The starting design is a 63-residue minibinder, two helices joined by a loop, modelled against proteasome assembly chaperone 4 from Saprolegniaceae. All structures and binding changes described here come from a computational model, not from observation.

Target sequence: MADQVTTMMDGLHVAQDPAAADGARIINFSSKFVDQAFNVQLWLLEHACFVWIGLTSDAAALGSLSTAIKTPYDPFPLAASLLGGPGDEAEAQIAQRLVLKTKKQVFVSCNLPDDPELAAFVERAILARLRDEAFV

Starting binder: DEDEEDEAALAMFKALFRSWWREFLRILKAHMDGGSLGIDPDMIRRIEKNYLKLEEKVFRRRR

The two are predicted to dock like this:
């Protein structure tokens, strides 16, 4: 009776991202803007991507979620809130701009304080990483 | 006629829209119990409900 699966389960669900096993790539990176360190998690899928952003000082949580998608009847991407409500226009706008660059549906969870300079820096870091991964 | 081509393009987009969502939803659910983002079943239900509302707005109120 080989019960090694049970022994490895505690490490597997933490160390192995299920999205990677399902043909998605999960990328985590960190950077710093002045004195604010932030983390980004990207899920790169065939037809979509997900972007999570949070400060390293905060516990990681989904928090909020917005999506954007190019439709056949509007040249500008449509955006909607999926979690957290309509108060986060910056999150939706990040998603819309990323659709224009990736040509895919984008899901964004942005958990940054209300700081336009920080948000702009983080978005540039995300775009640079997406280019490095040939996703853009 | 243009109306028939517009209907075919919209139907194709709708099929792709649902396919893209199912792929993302599957991965989101896989992160529910073991993921780093604290995703729980209630979050997934809210996200799914709001996405269905988006789909209805996109396809039933064409602009």
């Amino acid at each position: 009776m080989a019960d090694q699966v049970t022994t490895m389960m505690d490490g597997l669900h933490v160390a192995q991202d299920p999205a990677a096993a399902d043909g998605a790539r999960i990328i985590n990176f960190s950077s710093k803007f002045v004195d604010q360190a932030f983390n980004v998690q990207l899920w790169l899928l065939e037809h979509a991507c997900f972007v999570w952003i949070g400060l390293t000082s905060d516990a990681a949580a989904l928090g909020s979620l917005s999506t954007a998608i190019k439709t056949p009847y509007d040249p500008f991407p449509l955006a909607a809130s999926l979690l957290g409500g309509p108060g986060d226009e910056a999150e939706a706008q990040i998603a819309q701009r990323l659709v224009l660059k990736t040509k895919k549906q984008v899901f964004v969870s942005c958990n940054l304080p209300d700081d336009p300079e920080l948000a702009a820096f983080v978005e540039r870091a995300i775009l640079a990483r997406l280019r490095d991964e040939a996703f853009v | 006629d243009e109306d028939e081509e517009d209907e075919a393009a919209l139907a194709m987009f709708k099929a792709l829209f649902r396919s893209w969502w199912r792929e993302f939803l599957r991965i989101l659910k896989a992160h529910m119990d073991g993921g780093s983002l604290g995703i729980d079943p209630d979050m997934i239900r809210r996200i799914e409900k709001n996405y269905l509302k988006l789909e209805e707005k996109v396809f039933r109120r064409r602009r």

The binder lies across a largely hydrophobic surface of strands and loops. Its first helix sets Phe13, Phe17, Trp20, Trp21 and Phe24 along a stretch of the target that includes Ile69, His47, Phe107 and Trp43. The connecting loop meets target Leu62, and the second helix covers target Leu78, Ala80, Leu82 and Leu83. Each trial makes one mutation in the reference, the best design so far.

## Trial 1: Position 50

Q: What does N50G do in the binder's second helix?

A: Predicted affinity stays about the same. Asn50 packs against target Leu82 and hydrogen-bonds to its backbone, while glycine only grazes that residue. The bond appears to be worth little, and the starting design remains the reference.

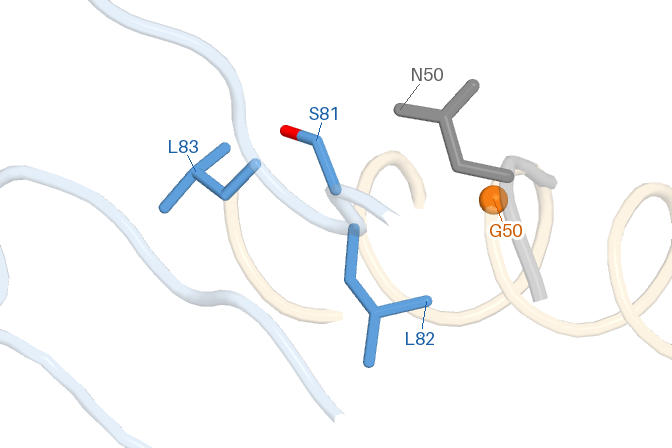
N50G beside target Ser81, Leu82 and Leu83, with the old side chain gray, the new one orange and target residues blue, as in all the close-ups. These views use one predicted model apiece and draw its polar contacts as dashes; the discussion ignores those that don't recur across predictions.

## Trial 2: Position 17

Q: How does F17M, in the first helix, change things?

A: Predicted affinity increases, and this design becomes the reference. Both phenylalanine and methionine pack against target Ile69, so the contacts alone do not explain the gain. A flexible chain may fit around the branched isoleucine more comfortably than a rigid ring.

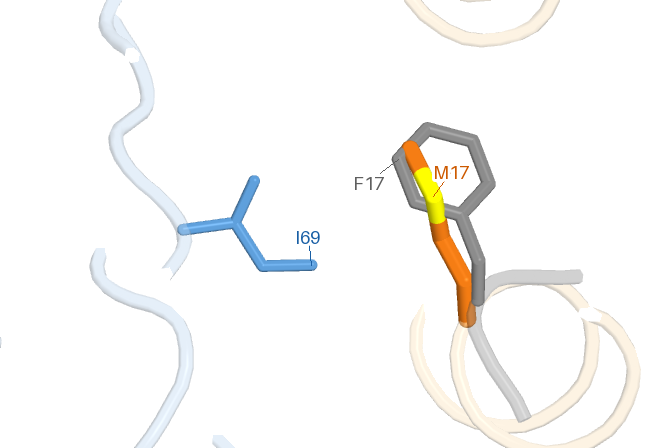
F17M next to target Ile69.

## Trial 3: Position 36

Q: What happens when S36E puts a charge in the binder's loop?

A: There is no real change in predicted affinity, so Ser36 stays. Serine only brushes target Ala60, and glutamate finds no lasting partner. A hydrogen bond appears between binder His31 and target Gln41, without a net benefit.

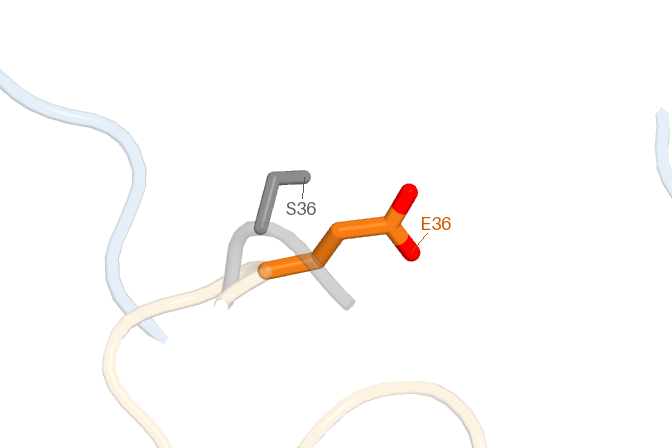
S36E, with no target residue close enough to be drawn.

## Trial 4: Position 30

Q: How does the first helix respond to A30P?

A: Predicted affinity decreases sharply, and the mutation is dropped. Ala30 has only a glancing contact with target Asp17, but with proline the binder can no longer be placed reliably, so its new contacts are uncertain. Proline lacks the backbone NH that a helix needs, and probably disrupts the binder's own shape.

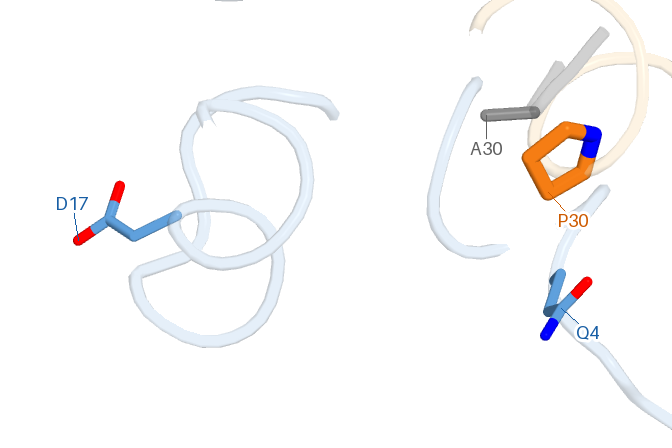
A30P with target Gln4 and Asp17.

## Trial 5: Position 54

Q: What comes of L54F in the second helix?

A: Predicted affinity increases. Leucine rests on target Leu78 and Ala80, and phenylalanine keeps those partners while reaching Thr67, Ile69 and Ala79. The ring seems to fill space that leucine leaves open over these strands. Binder Lys57 also gains a hydrogen bond to the backbone of target Ala79, while binder Arg61 stops packing on target Tyr73. Phe54 joins Met17 in the reference.

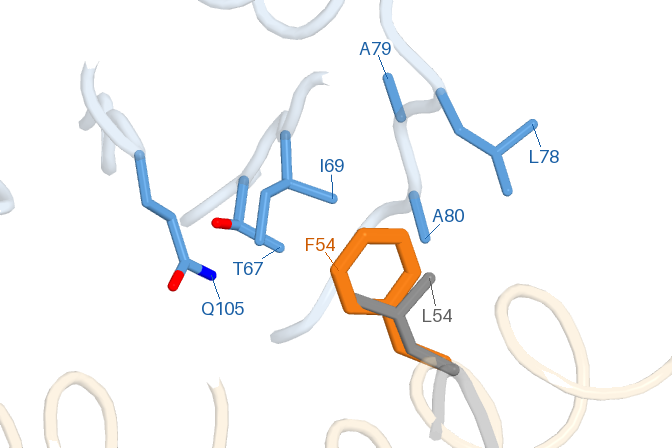
L54F among target Thr67, Ile69, Leu78, Ala79, Ala80 and Gln105.

## Trial 6: Position 7

Q: What is the effect of E7R, a charge reversal early in the first helix?

A: Predicted affinity holds roughly steady, and Glu7 is retained. Neither side chain keeps in contact with the target, which probably explains the indifference. Farther along, binder Arg26 forms a salt bridge with target Asp22, to no evident advantage.

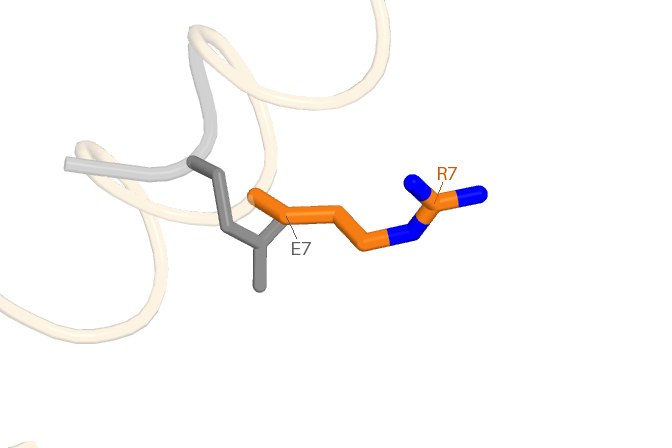
E7R, with no target residue near enough to show.

## Trial 7: Position 38

Q: How does the binder's loop take G38D?

A: Predicted affinity decreases, so Gly38 stays. Glycine hardly touches target Ala60, whereas aspartate packs on Ala61 and makes backbone hydrogen bonds with Ala60 and Leu62. Binder His31 and Ser36 also bond to target Gln41.

However, binder Leu37 loses its backbone bond with target Leu62, and binder Lys57 loses its bond to target Ala79. Glycine can adopt backbone angles that other residues find costly, and the loop may need that freedom to sit well.

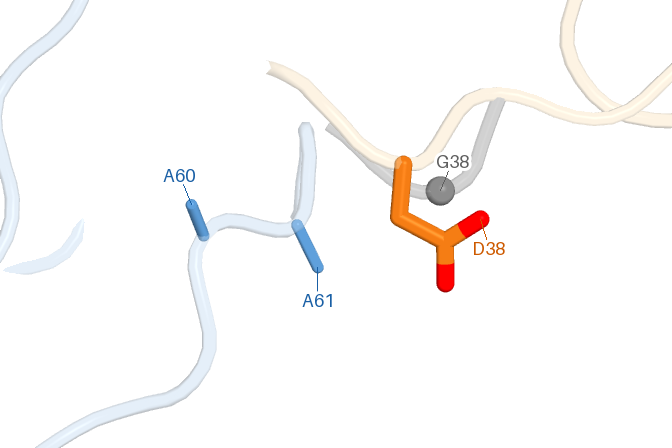
G38D beside target Ala60 and Ala61.

## Trial 8: Position 46

Q: What does R46Y do in the second helix?

A: It decreases predicted affinity and is not kept. Arginine and tyrosine both pack on target Leu83, so the visible differences lie elsewhere. Binder Leu37 leaves target Phe50 and binder Lys57 loses its bond to target Ala79, though binder Arg61 regains target Tyr73. The stiffer ring may shift how the binder sits, but the cause is unclear.

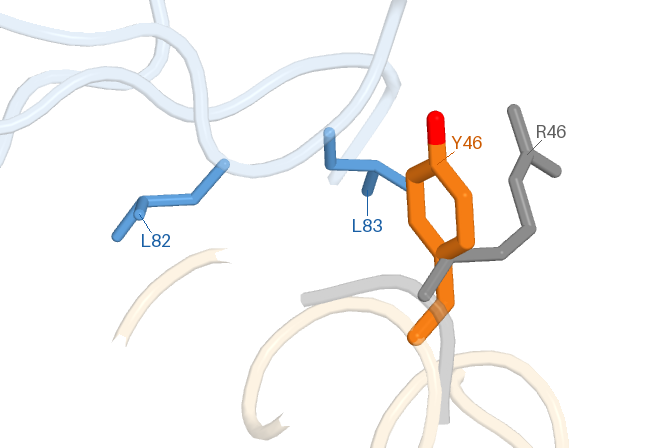
R46Y with target Leu82 and Leu83.

## Trial 9: Position 20

Q: What follows from W20E, which swaps a large ring for an acid in the first helix?

A: Predicted affinity increases, and Glu20 enters the reference. Tryptophan packs on target His47, Ile69 and Gln105. Glutamate instead lies against Leu45, His47 and Ala48 and hydrogen-bonds to the backbone of His47. This target loop apparently suits a slim side chain with a polar tip.

Packing shifts elsewhere too. Binder Leu16 meets target His47, and binder Leu37 trades target Phe50 for Ala60 and Ala61. Binder Phe13 and Ile27 lose target Thr71 and Leu45, respectively.

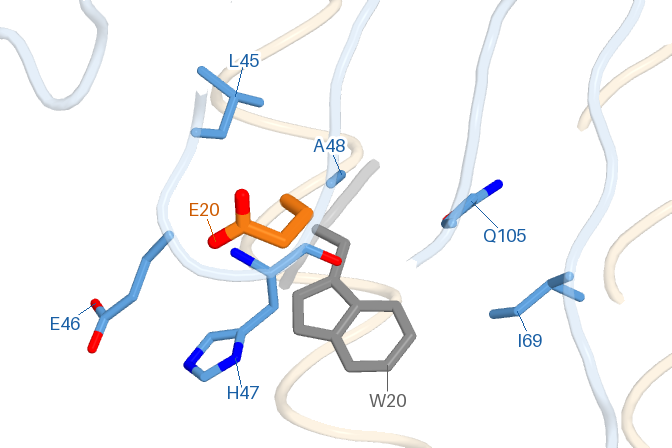
W20E among target Leu45, Glu46, His47, Ala48, Ile69 and Gln105.

## Trial 10: Position 51

Q: How does Y51N fare in the second helix?

A: Predicted affinity is essentially unchanged, and Tyr51 remains. Tyrosine packs on target Leu82 and Phe107 and hydrogen-bonds to Gln105, while asparagine merely brushes Leu82. The contacts do not explain why giving up so much costs so little.

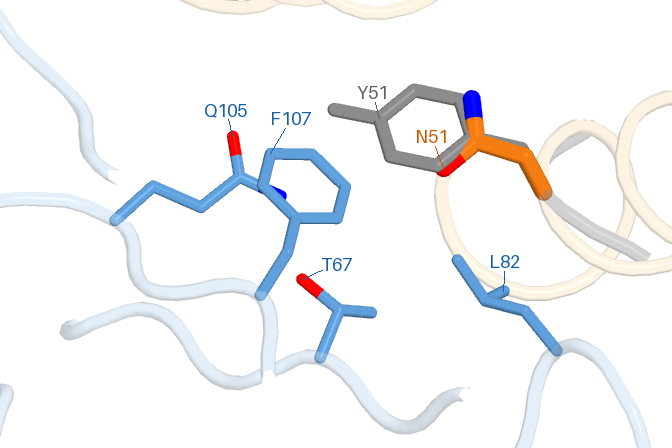
Y51N near target Thr67, Leu82, Gln105 and Phe107.

## Trial 11: Position 20

Q: What happens when E20L makes this site hydrophobic again?

A: Predicted affinity decreases, so the reference keeps Glu20. Leucine still packs on target His47 and Ala48, but it misses Leu45 and cannot make glutamate's hydrogen bond. Binder Leu37, Met43 and Phe54 also lose some packing, while the bond from binder His31 to target Gln41 reappears. With glutamate ahead of both tryptophan and leucine, the bond to the target backbone is a likely reason.

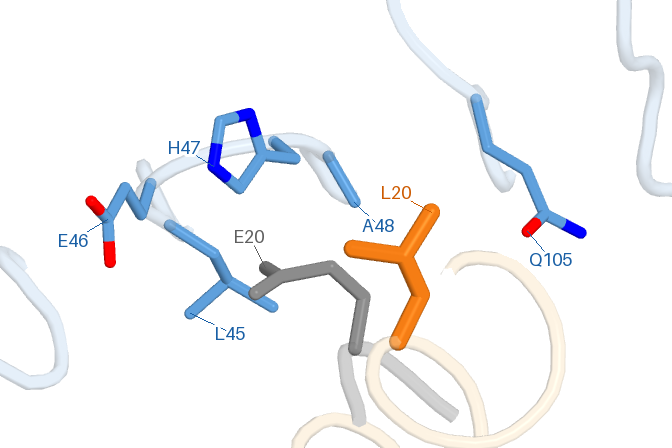
E20L with target Leu45, Glu46, His47, Ala48 and Gln105.

## Trial 12: Position 61

Q: What does R61N change in the binder's tail?

A: Predicted affinity barely moves, and the reference stands. Arginine and asparagine each only skim target Tyr73, so there seems to be little at stake here.

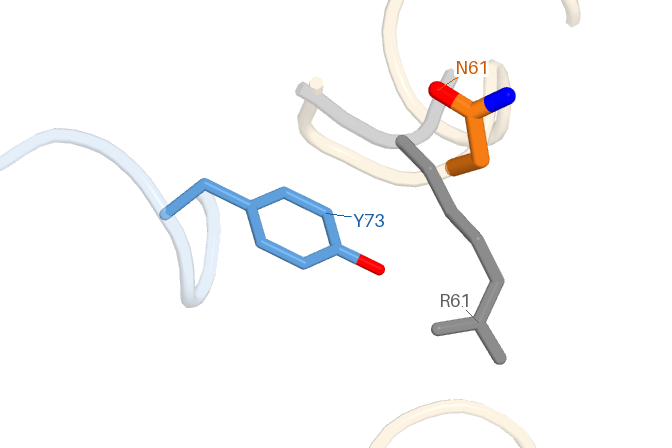
R61N next to target Tyr73.

## Trial 13: Position 54

Q: What is the result of F54S in the second helix?

A: A large decrease in predicted affinity follows, and Phe54 stays. The ring covers target Thr67, Ala68, Ile69, Leu78, Ala79 and Ala80, whereas serine scarcely reaches Ala80 and Leu82. Binder Tyr51 also loses its bond to target Gln105, and new packing by binder Leu10 and Phe13 does not compensate. Taken together, serine, leucine and phenylalanine suggest that this site rewards hydrophobic bulk.

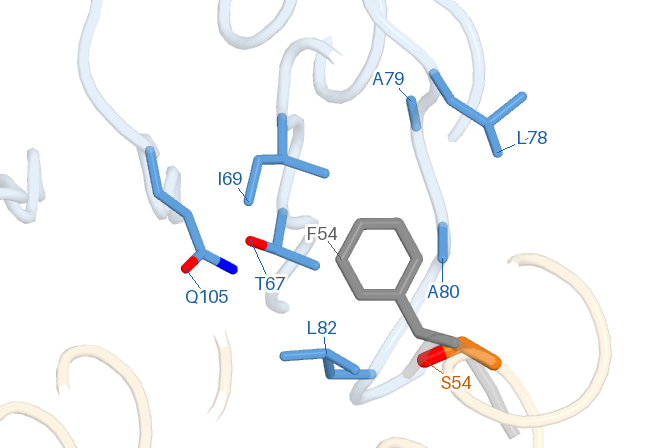
F54S among target Thr67, Ile69, Leu78, Ala79, Ala80, Leu82 and Gln105.

## Trial 14: Position 51

Q: How does Y51K compare with the reference?

A: Predicted affinity decreases steeply, so tyrosine is retained. Lysine gives up the packing on target Phe107 and the bond to Gln105, and only grazes Leu82. Asparagine does the same without penalty, so the likelier problem is a long, positively charged side chain in hydrophobic surroundings. Packing also rearranges around binder Phe13, Trp21, Phe54 and Val58, and binder Arg62 loses its salt bridge with target Asp74.

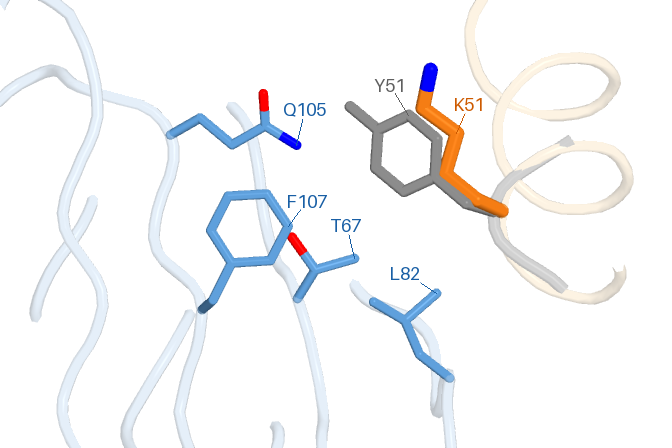
Y51K near target Thr67, Leu82, Gln105 and Phe107.

## Trial 15: Position 13

Q: What does the smaller side chain of F13V do in the first helix?

A: It leaves predicted affinity about level and is not adopted. Phenylalanine packs on target Ile69 and Pro72, while valine touches these and Lys70 only lightly. Binder Ala9 and Leu10 now pack on Pro72, which may offset the loss. Binder Val58 shifts toward target Leu78, and the salt bridge from binder Arg62 disappears.

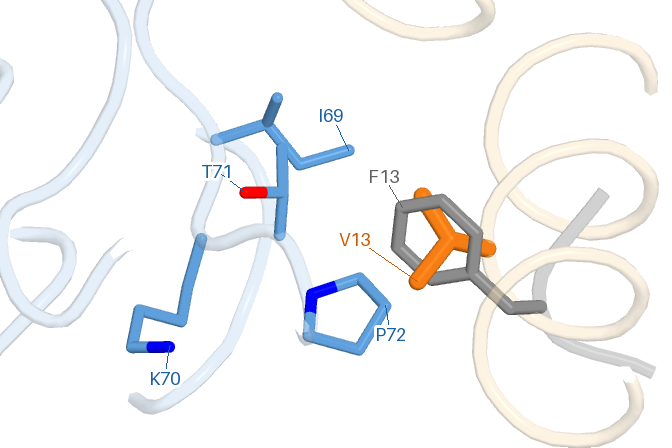
F13V with target Ile69, Lys70, Thr71 and Pro72.

## Trial 16: Position 61

Q: And what about R61S in the tail?

A: Predicted affinity remains much the same, so Arg61 stays. Arginine skims target Tyr73, and serine skims both Thr71 and Tyr73. Binder Val58 picks up target Leu78, and binder Arg62 again parts from target Asp74 at no clear cost, suggesting that this salt bridge matters little.

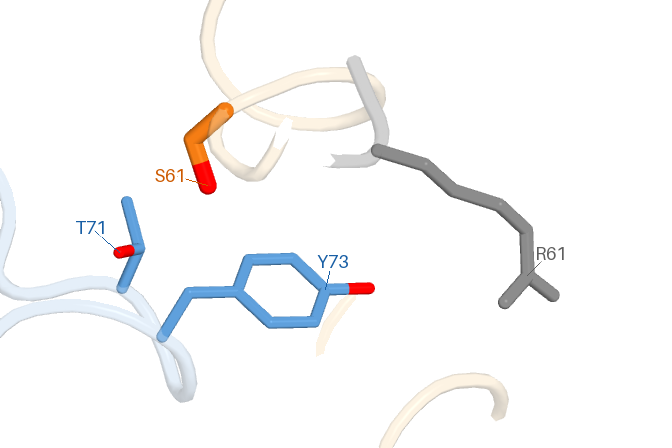
R61S near target Thr71 and Tyr73, with the old binder laid onto the new pose.

## Trial 17: Position 50

Q: How does N50D play out in the second helix?

A: No clear change in predicted affinity results, and Asn50 is kept. Aspartate still packs on target Leu82 but loses the hydrogen bond to its backbone. Binder Met43 also leaves target Leu83, and binder Arg62 leaves target Asp74. As with glycine, the bond at position 50 looks dispensable.

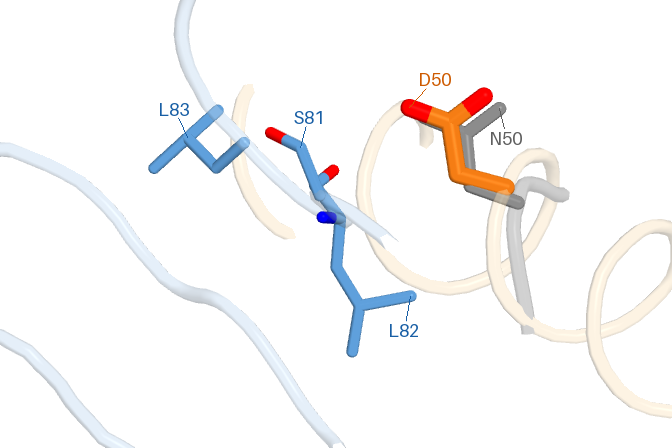
N50D beside target Ser81, Leu82 and Leu83.

## Trial 18: Position 26

Q: What happens when R26Q removes a charge from the first helix?

A: Predicted affinity is about unchanged, and the reference keeps Arg26. Arginine forms a salt bridge with target Asp22, while glutamine has no steady partner. Salt bridges exposed to water often contribute little, which may be the case here.

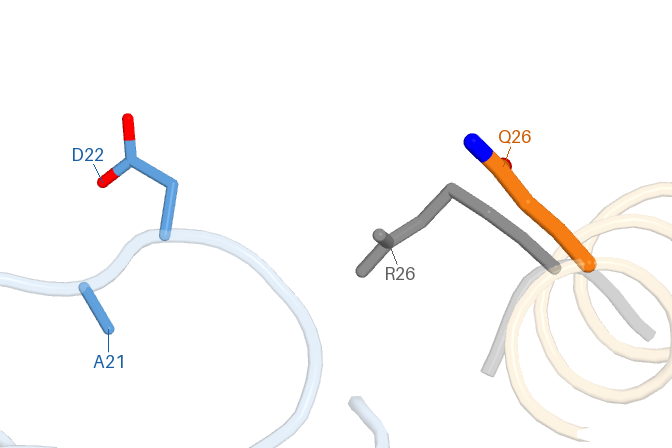
R26Q with target Ala21 and Asp22.

## Trial 19: Position 27

Q: What does I27E do in the first helix?

A: Predicted affinity decreases, and Ile27 stays. Isoleucine packs on target Trp43. Glutamate keeps that contact and adds Ala24, but probably pays for holding a charge against a hydrophobic ring. Binder Glu23 gains a hydrogen bond to the backbone of target Glu46 while coming close to its negative charge, and binder Leu37 and Phe54 lose some packing.

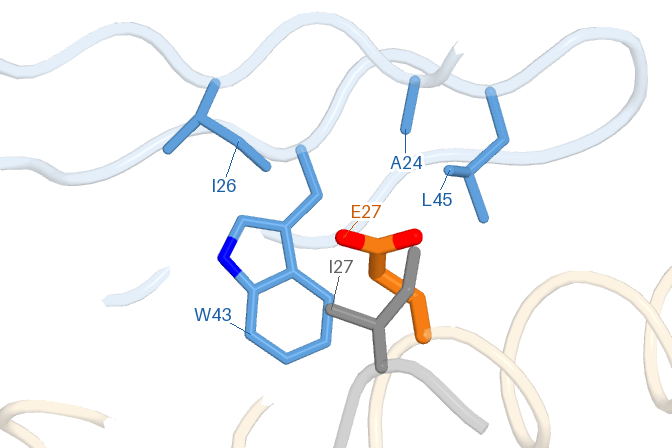
I27E among target Ala24, Ile26, Trp43 and Leu45.

## The final design

The best design carries F17M, W20E and L54F. Its predicted affinity is far higher than that of the starting design, and its interface is modelled with confidence.

Final binder: DEDEEDEAALAMFKALMRSEWREFLRILKAHMDGGSLGIDPDMIRRIEKNYLKFEEKVFRRRR

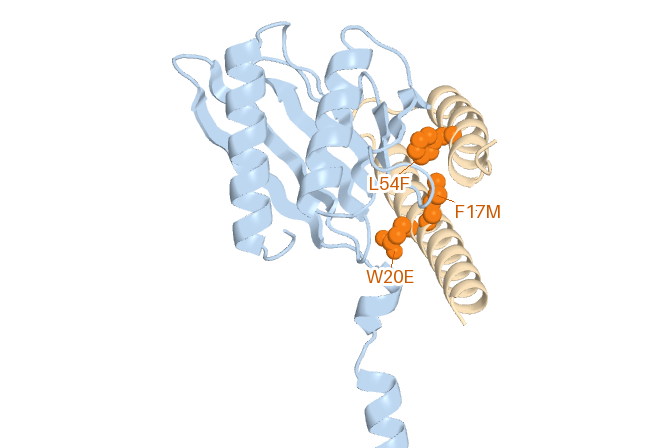
The whole final complex, with the target pale blue, the binder pale orange and side chains that differ from the start shown as orange spheres.

## What this target wants

The predictions favor a large hydrophobic ring at binder position 54, spanning target Thr67 to Ile69 and Leu78 to Ala80. They prefer methionine to phenylalanine at 17, against target Ile69, and isoleucine to glutamate at 27, against target Trp43. Position 20 does best with glutamate, which can hydrogen-bond to the backbone of target His47.

Binder Trp21, Phe24, Leu28, Leu37, Ile39, Met43 and Ile47 supply much of the remaining hydrophobic packing, though no trial tests them. Binder positions 7, 13, 26, 36, 50 and 61 tolerate the replacements tried, and the salt bridges to target Asp22 and Asp74 appear optional.

The predictions argue against proline at binder position 30, aspartate in place of the loop's Gly38, tyrosine at 46 and serine at 54. Position 51 accepts neutral tyrosine or asparagine but not lysine. Overall, they favor filling the target's hydrophobic surface, keeping charges away from it, and offering a polar partner to the backbone of its His47 loop.